The target is a DUF3717 domain-containing protein.

Target sequence: MNQPDSSAPVPPDAVSIAEIEAAINVWRNRSPAPTGPDELLVLCAEARVLADVYGVMIVSCSTSVPRSSLTATQAAALLGART

Starting nanobody binder, numbered sequentially along the chain: EVQLVESGGRLVRTGGSLRLSCAASGSTSNLDAMGWFRQAPGKEREVVALILWKLDEPWHADFVKGRFTISRDNAKNTVYLQMNSLKPEDTAVYYCAANDISRKKRYWGQGTQVTVSS

The predicted pose of the binder on its target:
Amino acid sequence: MNQPDSSAPVPPDAVSIAEIEAAINVWRNRSPAPTGPDELLVLCAEARVLADVYGVMIVSCSTSVPRSSLTATQAAALLGART
Amino acid sequence: EVQLVESGGRLVRTGGSLRLSCAASGSTSNLDAMGWFRQAPGKEREVVALILWKLDEPWHADFVKGRFTISRDNAKNTVYLQMNSLKPEDTAVYYCAANDISRKKRYWGQGTQVTVSS
């Protein structure tokens, strides 16, 4: 399919920036490592790989990404937030 | 409307350090990110670092990893870029930027020149 449908705004597999943000917050809430003054910035591995997606989306002004564009680790982190 | 004012750019020697600051004013409550881009002569503007505003988490481009650190003043709408181990290729105009994704808006400051001499 050479048509511009590859740029369609809402394919079934799209992941919205709101979904990424929500997943990051789920992982942050599961990882309460509130210790000394230097631990306020420590995210668990799952939250960190999703924060990378979030940052790229902000840089590109994108409100969604194709699920296929996520690495296996990122996709697993996103799925794990739903359980 | 958001206004961004950068400061701190100057001439420094290779290996030196520099701290940039950017103050935001106006309608800042809905920002998703605030941080720094740079543009060297003849090149496209590129992201350097952002504070992911809703997460209160820094985000750094790969090329500055370990050398530049973005931070934010929680009491003020101000972000800082600490630049260490500067190299001549870091010479650029550094722009403060703020993103409002829901409005599809990115706001820019006027830019501050950083020049790294050998």
């Amino acid at each position: 399919m050479n048509q511009p449908d590859s740029s369609a705004p809402v394919p079934p597999d799209a992941v919205s920036i709101a979904e990424i943000e929500a997943a990051i917050n789920v992982w942050r809430n599961r990882s309460p490592a509130p210790t000394g003054p230097d631990e306020l910035l420590v995210l668990c591995a799952e939250a960190r790989v999703l924060a990378d997606v979030y940052g790229v989306m902000i840089v590109s002004c994108s409100t969604s990404v194709p699920r296929s564009s996520l690495t296996a680790t990122q996709a697993a982190a996103l799925l794990g937030a739903r359980t | 409307e958001v206004q961004l004012v950068e400061s701190g750019g100057r001439l420094v020697r290779t290996g030196g350090s520099l701290r940039l600051s950017c103050a935001a004013s106006g309608s800042t409550s809905n920002l998703d990110a605030m941080g720094w881009f740079r543009q060297a002569p003849g090149k496209e503007r590129e992201v350097v670092a952002l504070i992911l505003w809703k997460l209160d988490e820094p985000w750094h481009a790969d090329f500055v990893k370990g050398r530049f650190t973005i931070s934010r003043d929680n009491a003020k709408n101000t972000v800082y870029l600490q630049m260490n181990s500067l190299k001549p290729e870091d010479t650029a105009v550094y722009y403060c930027a703020a993103n409002d994704i829901s409005r599809k808006k990115r706001y820019w400051g006027q830019g501050t020149q950083v020049t790294v001499s050998s």

All structures and binding outcomes here are computed, not measured.

The first variant changes R to L at position 106 in the binder's CDR3, where arginine hydrogen-bonds to the backbone of target I58 and V59. Should it bind worse than the starting design?

Prediction: Yes, worse. The variant cannot be placed reliably on the target. Leucine's side chain cannot donate hydrogen bonds, which may explain the loss.

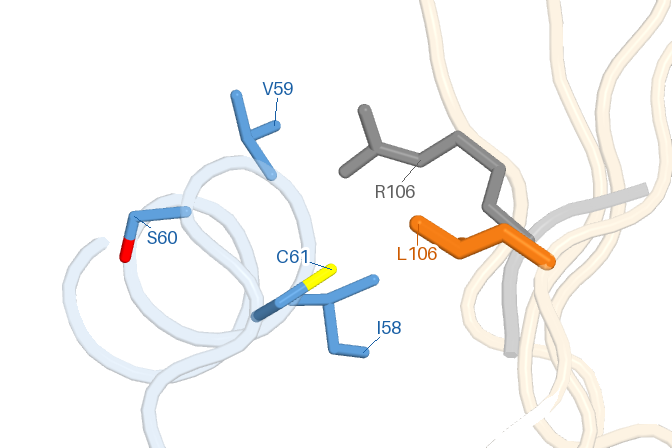
R to L at position 106, overlaid on the earlier pose, with the old side chain gray, the new one orange and target I58, V59, S60 and C61 blue. Here and below, any dashes link polar atoms that lie close in one sampled model; the text follows the consensus of the predictions, so the two can differ.

Binder N99, in CDR3, rests against target I58 and hydrogen-bonds to its backbone. How would you describe the impact of N to K at position 99?

Prediction: Negligible, most likely, so asparagine stays. Lysine bonds to the backbone of target I58 and V59 and touches I58 and C61. Binder K54 loses its salt bridge to target E21, perhaps offsetting these gains.

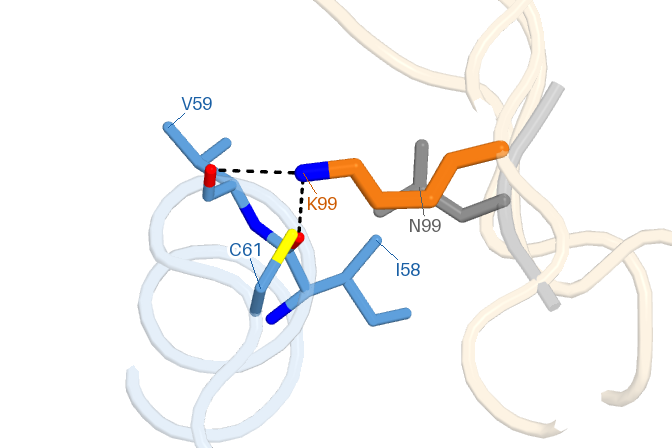
N to K at position 99, with target I58, V59 and C61.

Binder W59, in CDR2, lies against target G55. Does W to S at position 59 sacrifice binding strength?

Prediction: Yes, modelled strength is sacrificed, and no dependable pose emerges. Glycine leaves room on a helix surface that a broad ring can cover, and serine is probably too small to do so.

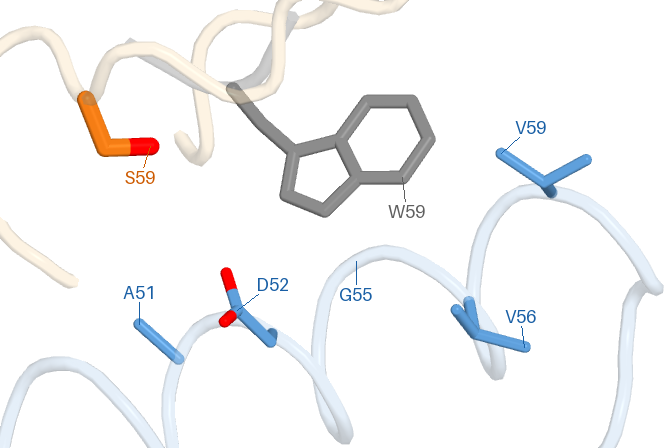
W to S at position 59, overlaid on the earlier pose, with target A51, D52, G55, V56 and V59.

Is binding diminished by N to R at position 99, which replaces the binder asparagine that touches and hydrogen-bonds to target I58?

Prediction: Yes, diminished. The new contacts are uncertain. Since lysine is tolerated, the difficulty may be arginine's bulkier tip more than its charge.

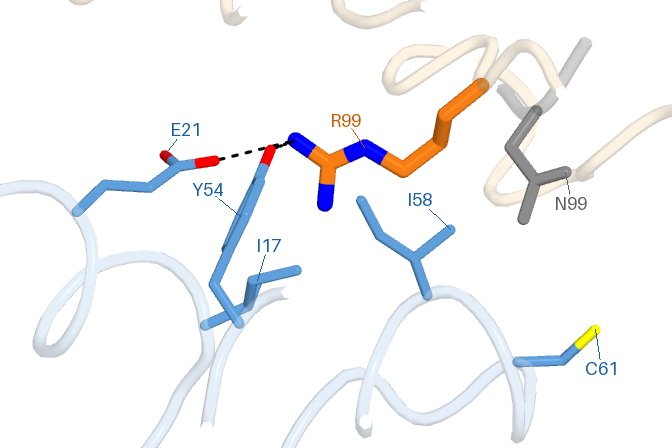
N to R at position 99, with target I17, E21, Y54, I58 and C61.

Binder A33, in CDR1, sits against target I58. What would you expect A to M at position 33 to do to binding, if anything?

Prediction: Probably weaken it, leaving the starting design still ahead. No convincing bound arrangement appears, and methionine may be too long for a space that suits a methyl group.

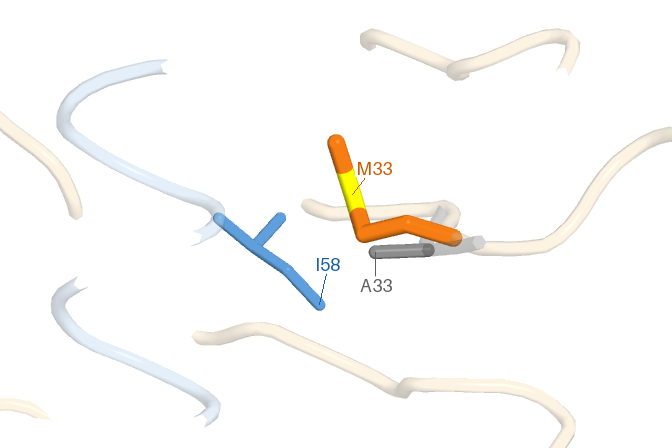
A to M at position 33, overlaid on the earlier pose, with target I58.

Another variant changes N to I at position 99, again replacing the asparagine that bonds to the backbone of target I58. Should it bind worse than the starting design?

Prediction: No, it should bind better, and the change is kept. Isoleucine touches target I58 without the hydrogen bond, and binder K54 loses its salt bridge to target E21. A compact, nonpolar partner for I58 seems to outweigh both losses.

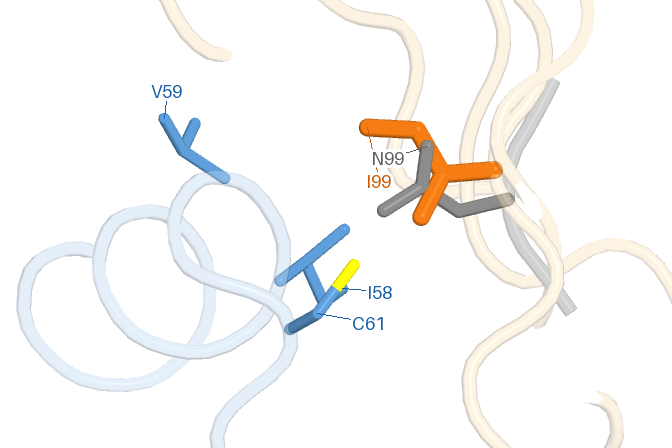
N to I at position 99, with target I58, V59 and C61.

Binder L52, in CDR2, contacts target Y54. What impact should L to F at position 52 have on binding?

Prediction: Positive, most likely, making this the best design so far. The ring meets target A51, Y54, G55 and I58, probably covering the helix more fully than leucine. Elsewhere, binder E57 gains a salt bridge to target R28, binder W59 a hydrogen bond to target D52, and binder I101 a contact with target C61, although W59 loses touch with target V59.

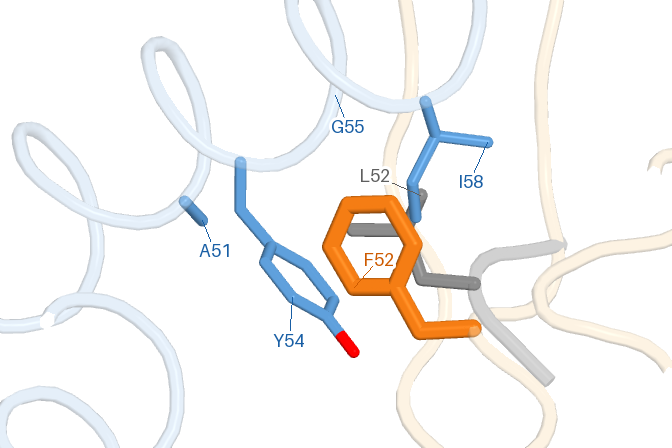
L to F at position 52, with target A51, Y54, G55 and I58.

Binder R106 now hydrogen-bonds to the backbone of target V59 and leans on target C61. Does R to L at position 106 sacrifice binding strength in this setting?

Prediction: Yes, computed strength falls again, so arginine stays. Leucine only grazes C61, and the missing backbone bond is a plausible cause.

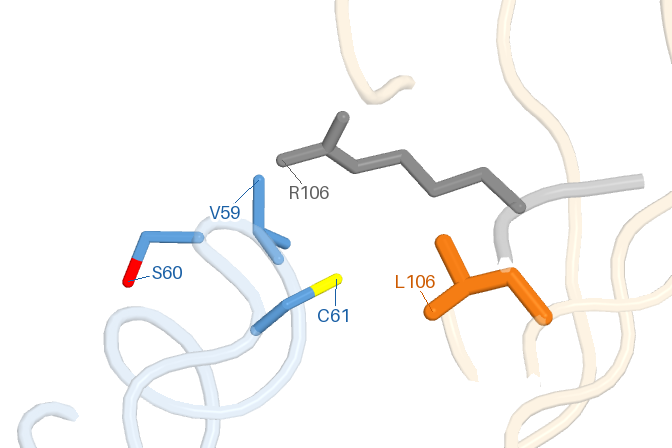
R to L at position 106, with target V59, S60 and C61.

Binder I101, in CDR3, touches target I58 and C61. Is binding diminished by I to V at position 101?

Prediction: No; it is enhanced, and valine is carried forward. It keeps both contacts and adds target I17 and T63, while binder K104 gains a hydrogen bond to the backbone of target C61. The smaller side chain may let the loop settle closer.

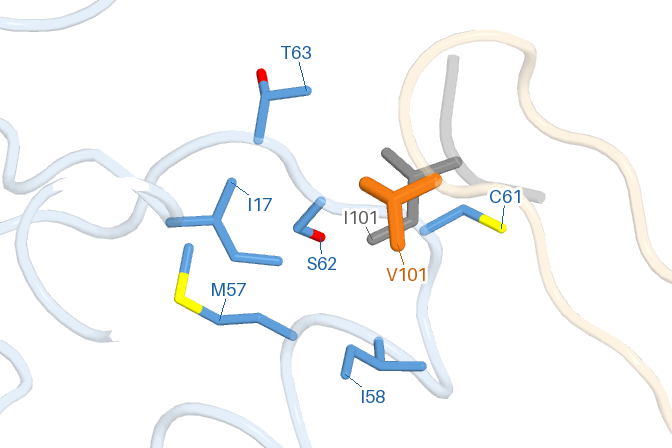
I to V at position 101, with target I17, M57, I58, C61, S62 and T63.

In CDR2, binder F52 covers target A51, Y54, G55 and I58, while binder E57 touches target L43 and forms a salt bridge with target R28. What would you expect from F to M at position 52 together with E to R at position 57?

Prediction: Probably much weaker binding, so neither is kept. Methionine reaches only target A51 and Y54. Arginine gives up the salt bridge and meets target L43, A51 and the similarly charged R48. Binder L55 also loses its backbone hydrogen bond to target R28, though binder K54 regains its salt bridge. Reduced packing and charge repulsion may both contribute, but their effects cannot be separated.

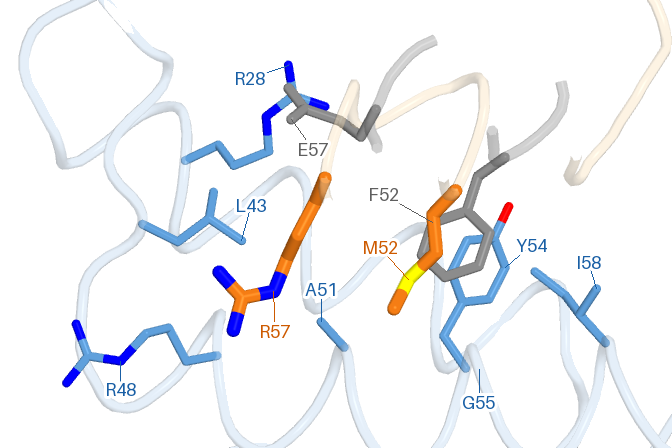
F to M at position 52 and E to R at position 57, with target R28, L43, R48, A51, Y54, G55 and I58.

Binder D100, in CDR3, only brushes target C61. Should a variant with D to P at position 100 bind worse than the best design so far?

Prediction: Yes, far worse, and aspartate stays. Proline makes no lasting target contact, and neighbouring binder V101 loses target I17 and I58, although binder R103 picks up target C61. Proline's rigid backbone probably reshapes the loop.

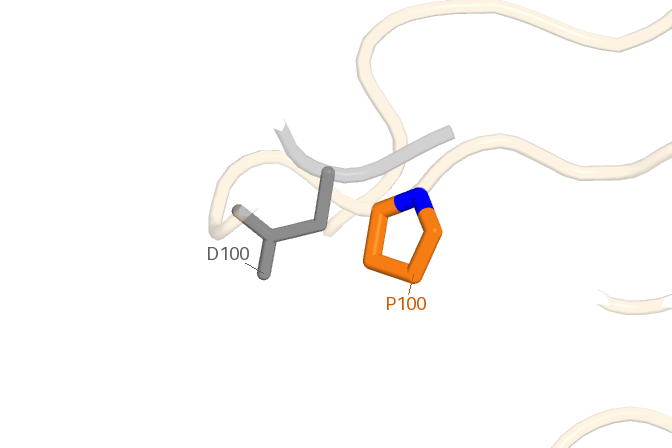
D to P at position 100, with no target residue near enough to draw.

In CDR2, binder W53 has no consistent target contact, while binder E57 touches target L43 and pairs with the charge of target R28. How would you describe the combined impact of W to L at position 53 and E to L at position 57?

Prediction: Positive, most likely, and both are kept. Binder L53 also lacks a steady contact, and L57 retains target L43 without the salt bridge. Binder W59 gains contact with target G55, and binder K104 with target C61. Leucine may suit the nonpolar L43, but neither change can be credited alone.

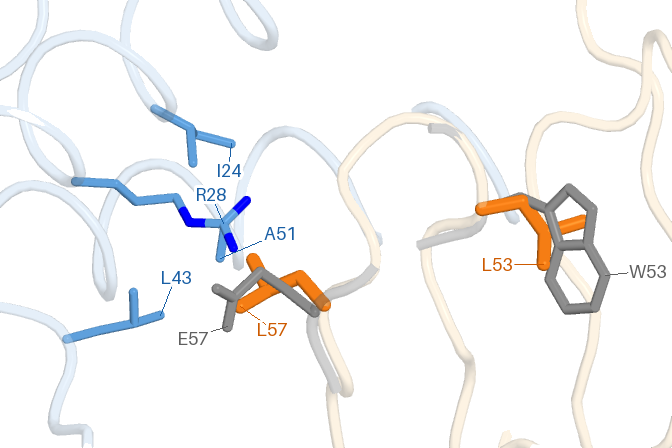
W to L at position 53 and E to L at position 57, with target I24, R28, L43 and A51.

Binder R106 still bonds to the backbone of target V59 and rests on target C61. Does R to V at position 106 sacrifice binding strength?

Prediction: No, expected strength is about preserved, though the change is not adopted. Valine merely skims C61, as leucine does, so its contacts do not explain the different outcome. Binder K104, which now holds C61, may make arginine less necessary.

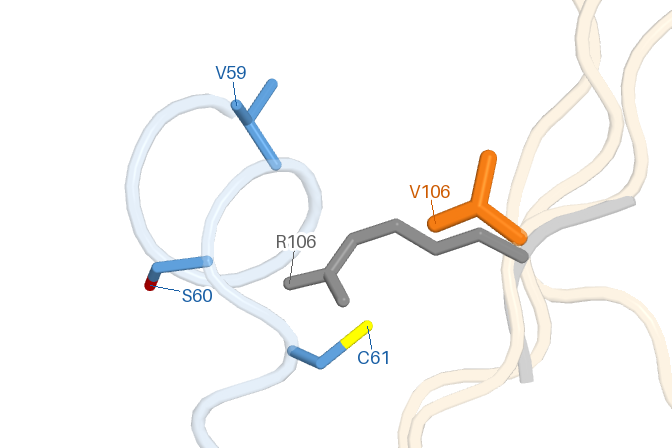
R to V at position 106, with target V59, S60 and C61.

Binder L55, in CDR2, nestles among target E21, I24 and Y54, and its backbone hydrogen-bonds to target R28. Is binding diminished by L to D at position 55?

Prediction: Yes, greatly, so leucine stays. The variant has no reliable pose. Aspartate probably removes nonpolar packing while bringing a negative charge close to target E21.

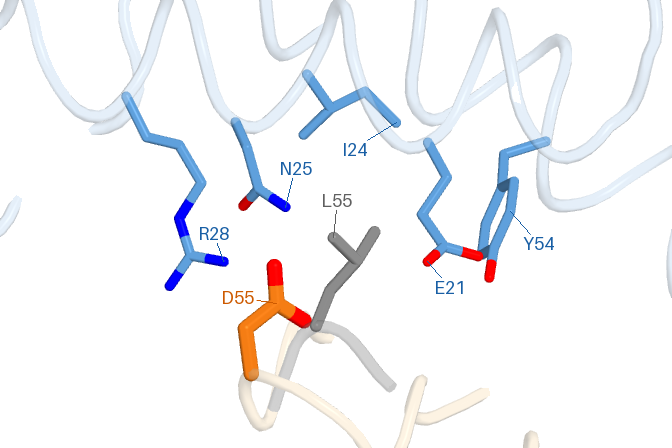
L to D at position 55, overlaid on the earlier pose, with target E21, I24, N25, R28 and Y54.

Binder K54, in CDR2, lies alongside target E21. What would you expect K to R at position 54 to do to binding strength, if anything?

Prediction: Probably nothing, and lysine is retained. Arginine keeps the contact and adds a salt bridge to E21. Competition from water may leave that pairing with little net value.

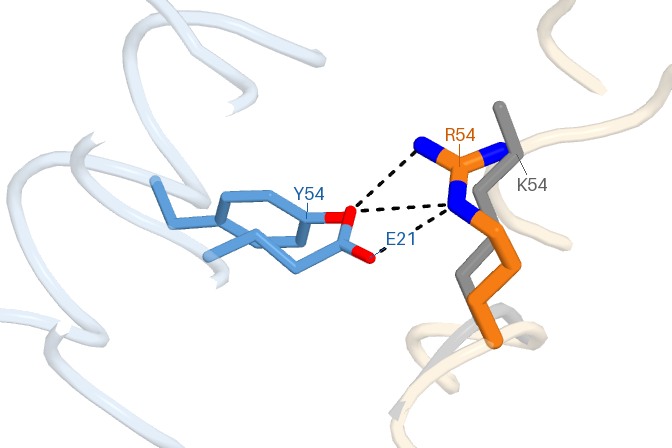
K to R at position 54, with target E21 and Y54.

Binder S102, in CDR3, makes only glancing contact with target T63. Should a variant with S to P at position 102 bind worse than the best design so far?

Prediction: No, about the same, and serine stays. Proline has no persistent target contact, but there is little to lose, and the loop seems to tolerate it better here than at position 100.

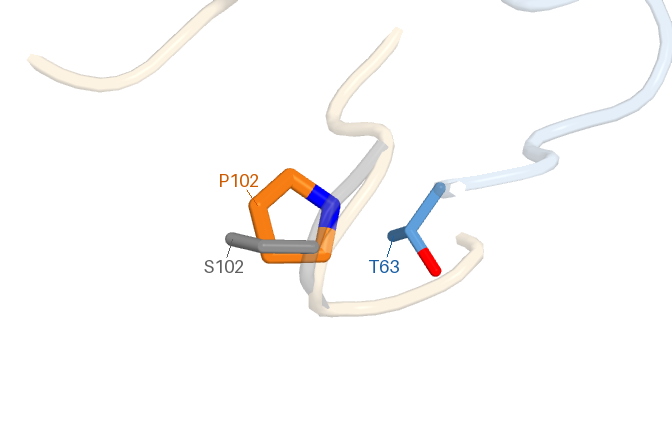
S to P at position 102, with target T63.

The best design overall carries L to F at position 52, W to L at position 53, E to L at position 57, N to I at position 99 and I to V at position 101. It is predicted to bind far better than the starting design, with a confidently modelled interface.

Final sequence: EVQLVESGGRLVRTGGSLRLSCAASGSTSNLDAMGWFRQAPGKEREVVALIFLKLDLPWHADFVKGRFTISRDNAKNTVYLQMNSLKPEDTAVYYCAAIDVSRKKRYWGQGTQVTVSS

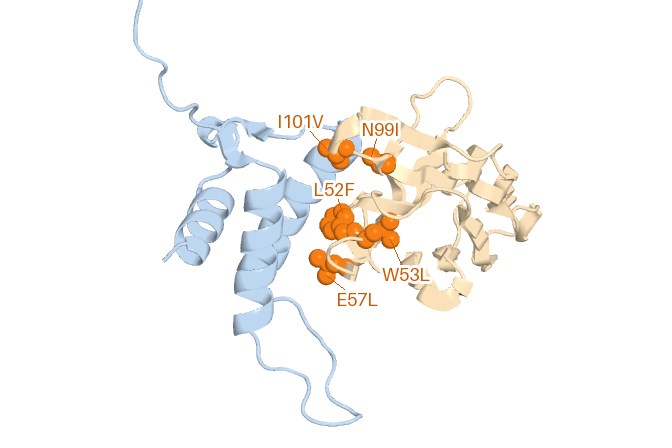
The final complex, with the target pale blue, the binder pale orange and side chains that differ from the start as orange spheres.

The predictions favor a binder that covers the target helix from A51 to V59 with well-fitted nonpolar side chains. That means aromatic rings at binder positions 52 and 59 around target G55, and alanine at 33, isoleucine at 99 and valine at 101 around target I58. Binder framework residues F37 and V47 meet target V59. The predictions also favor leucine at binder position 55 against target I24 and Y54, and leucines at 53 and 57, tested only as a pair. Binder K104 and R106 add hydrogen bonds to the target backbone, although valine can replace R106 in the final design. Salt bridges to target E21 and R28 appear dispensable.

On the binder, the predictions argue against methionine at 33, aspartate at 55, serine at 59, arginine at 99, proline at 100, leucine at 106, and methionine at 52 combined with arginine at 57.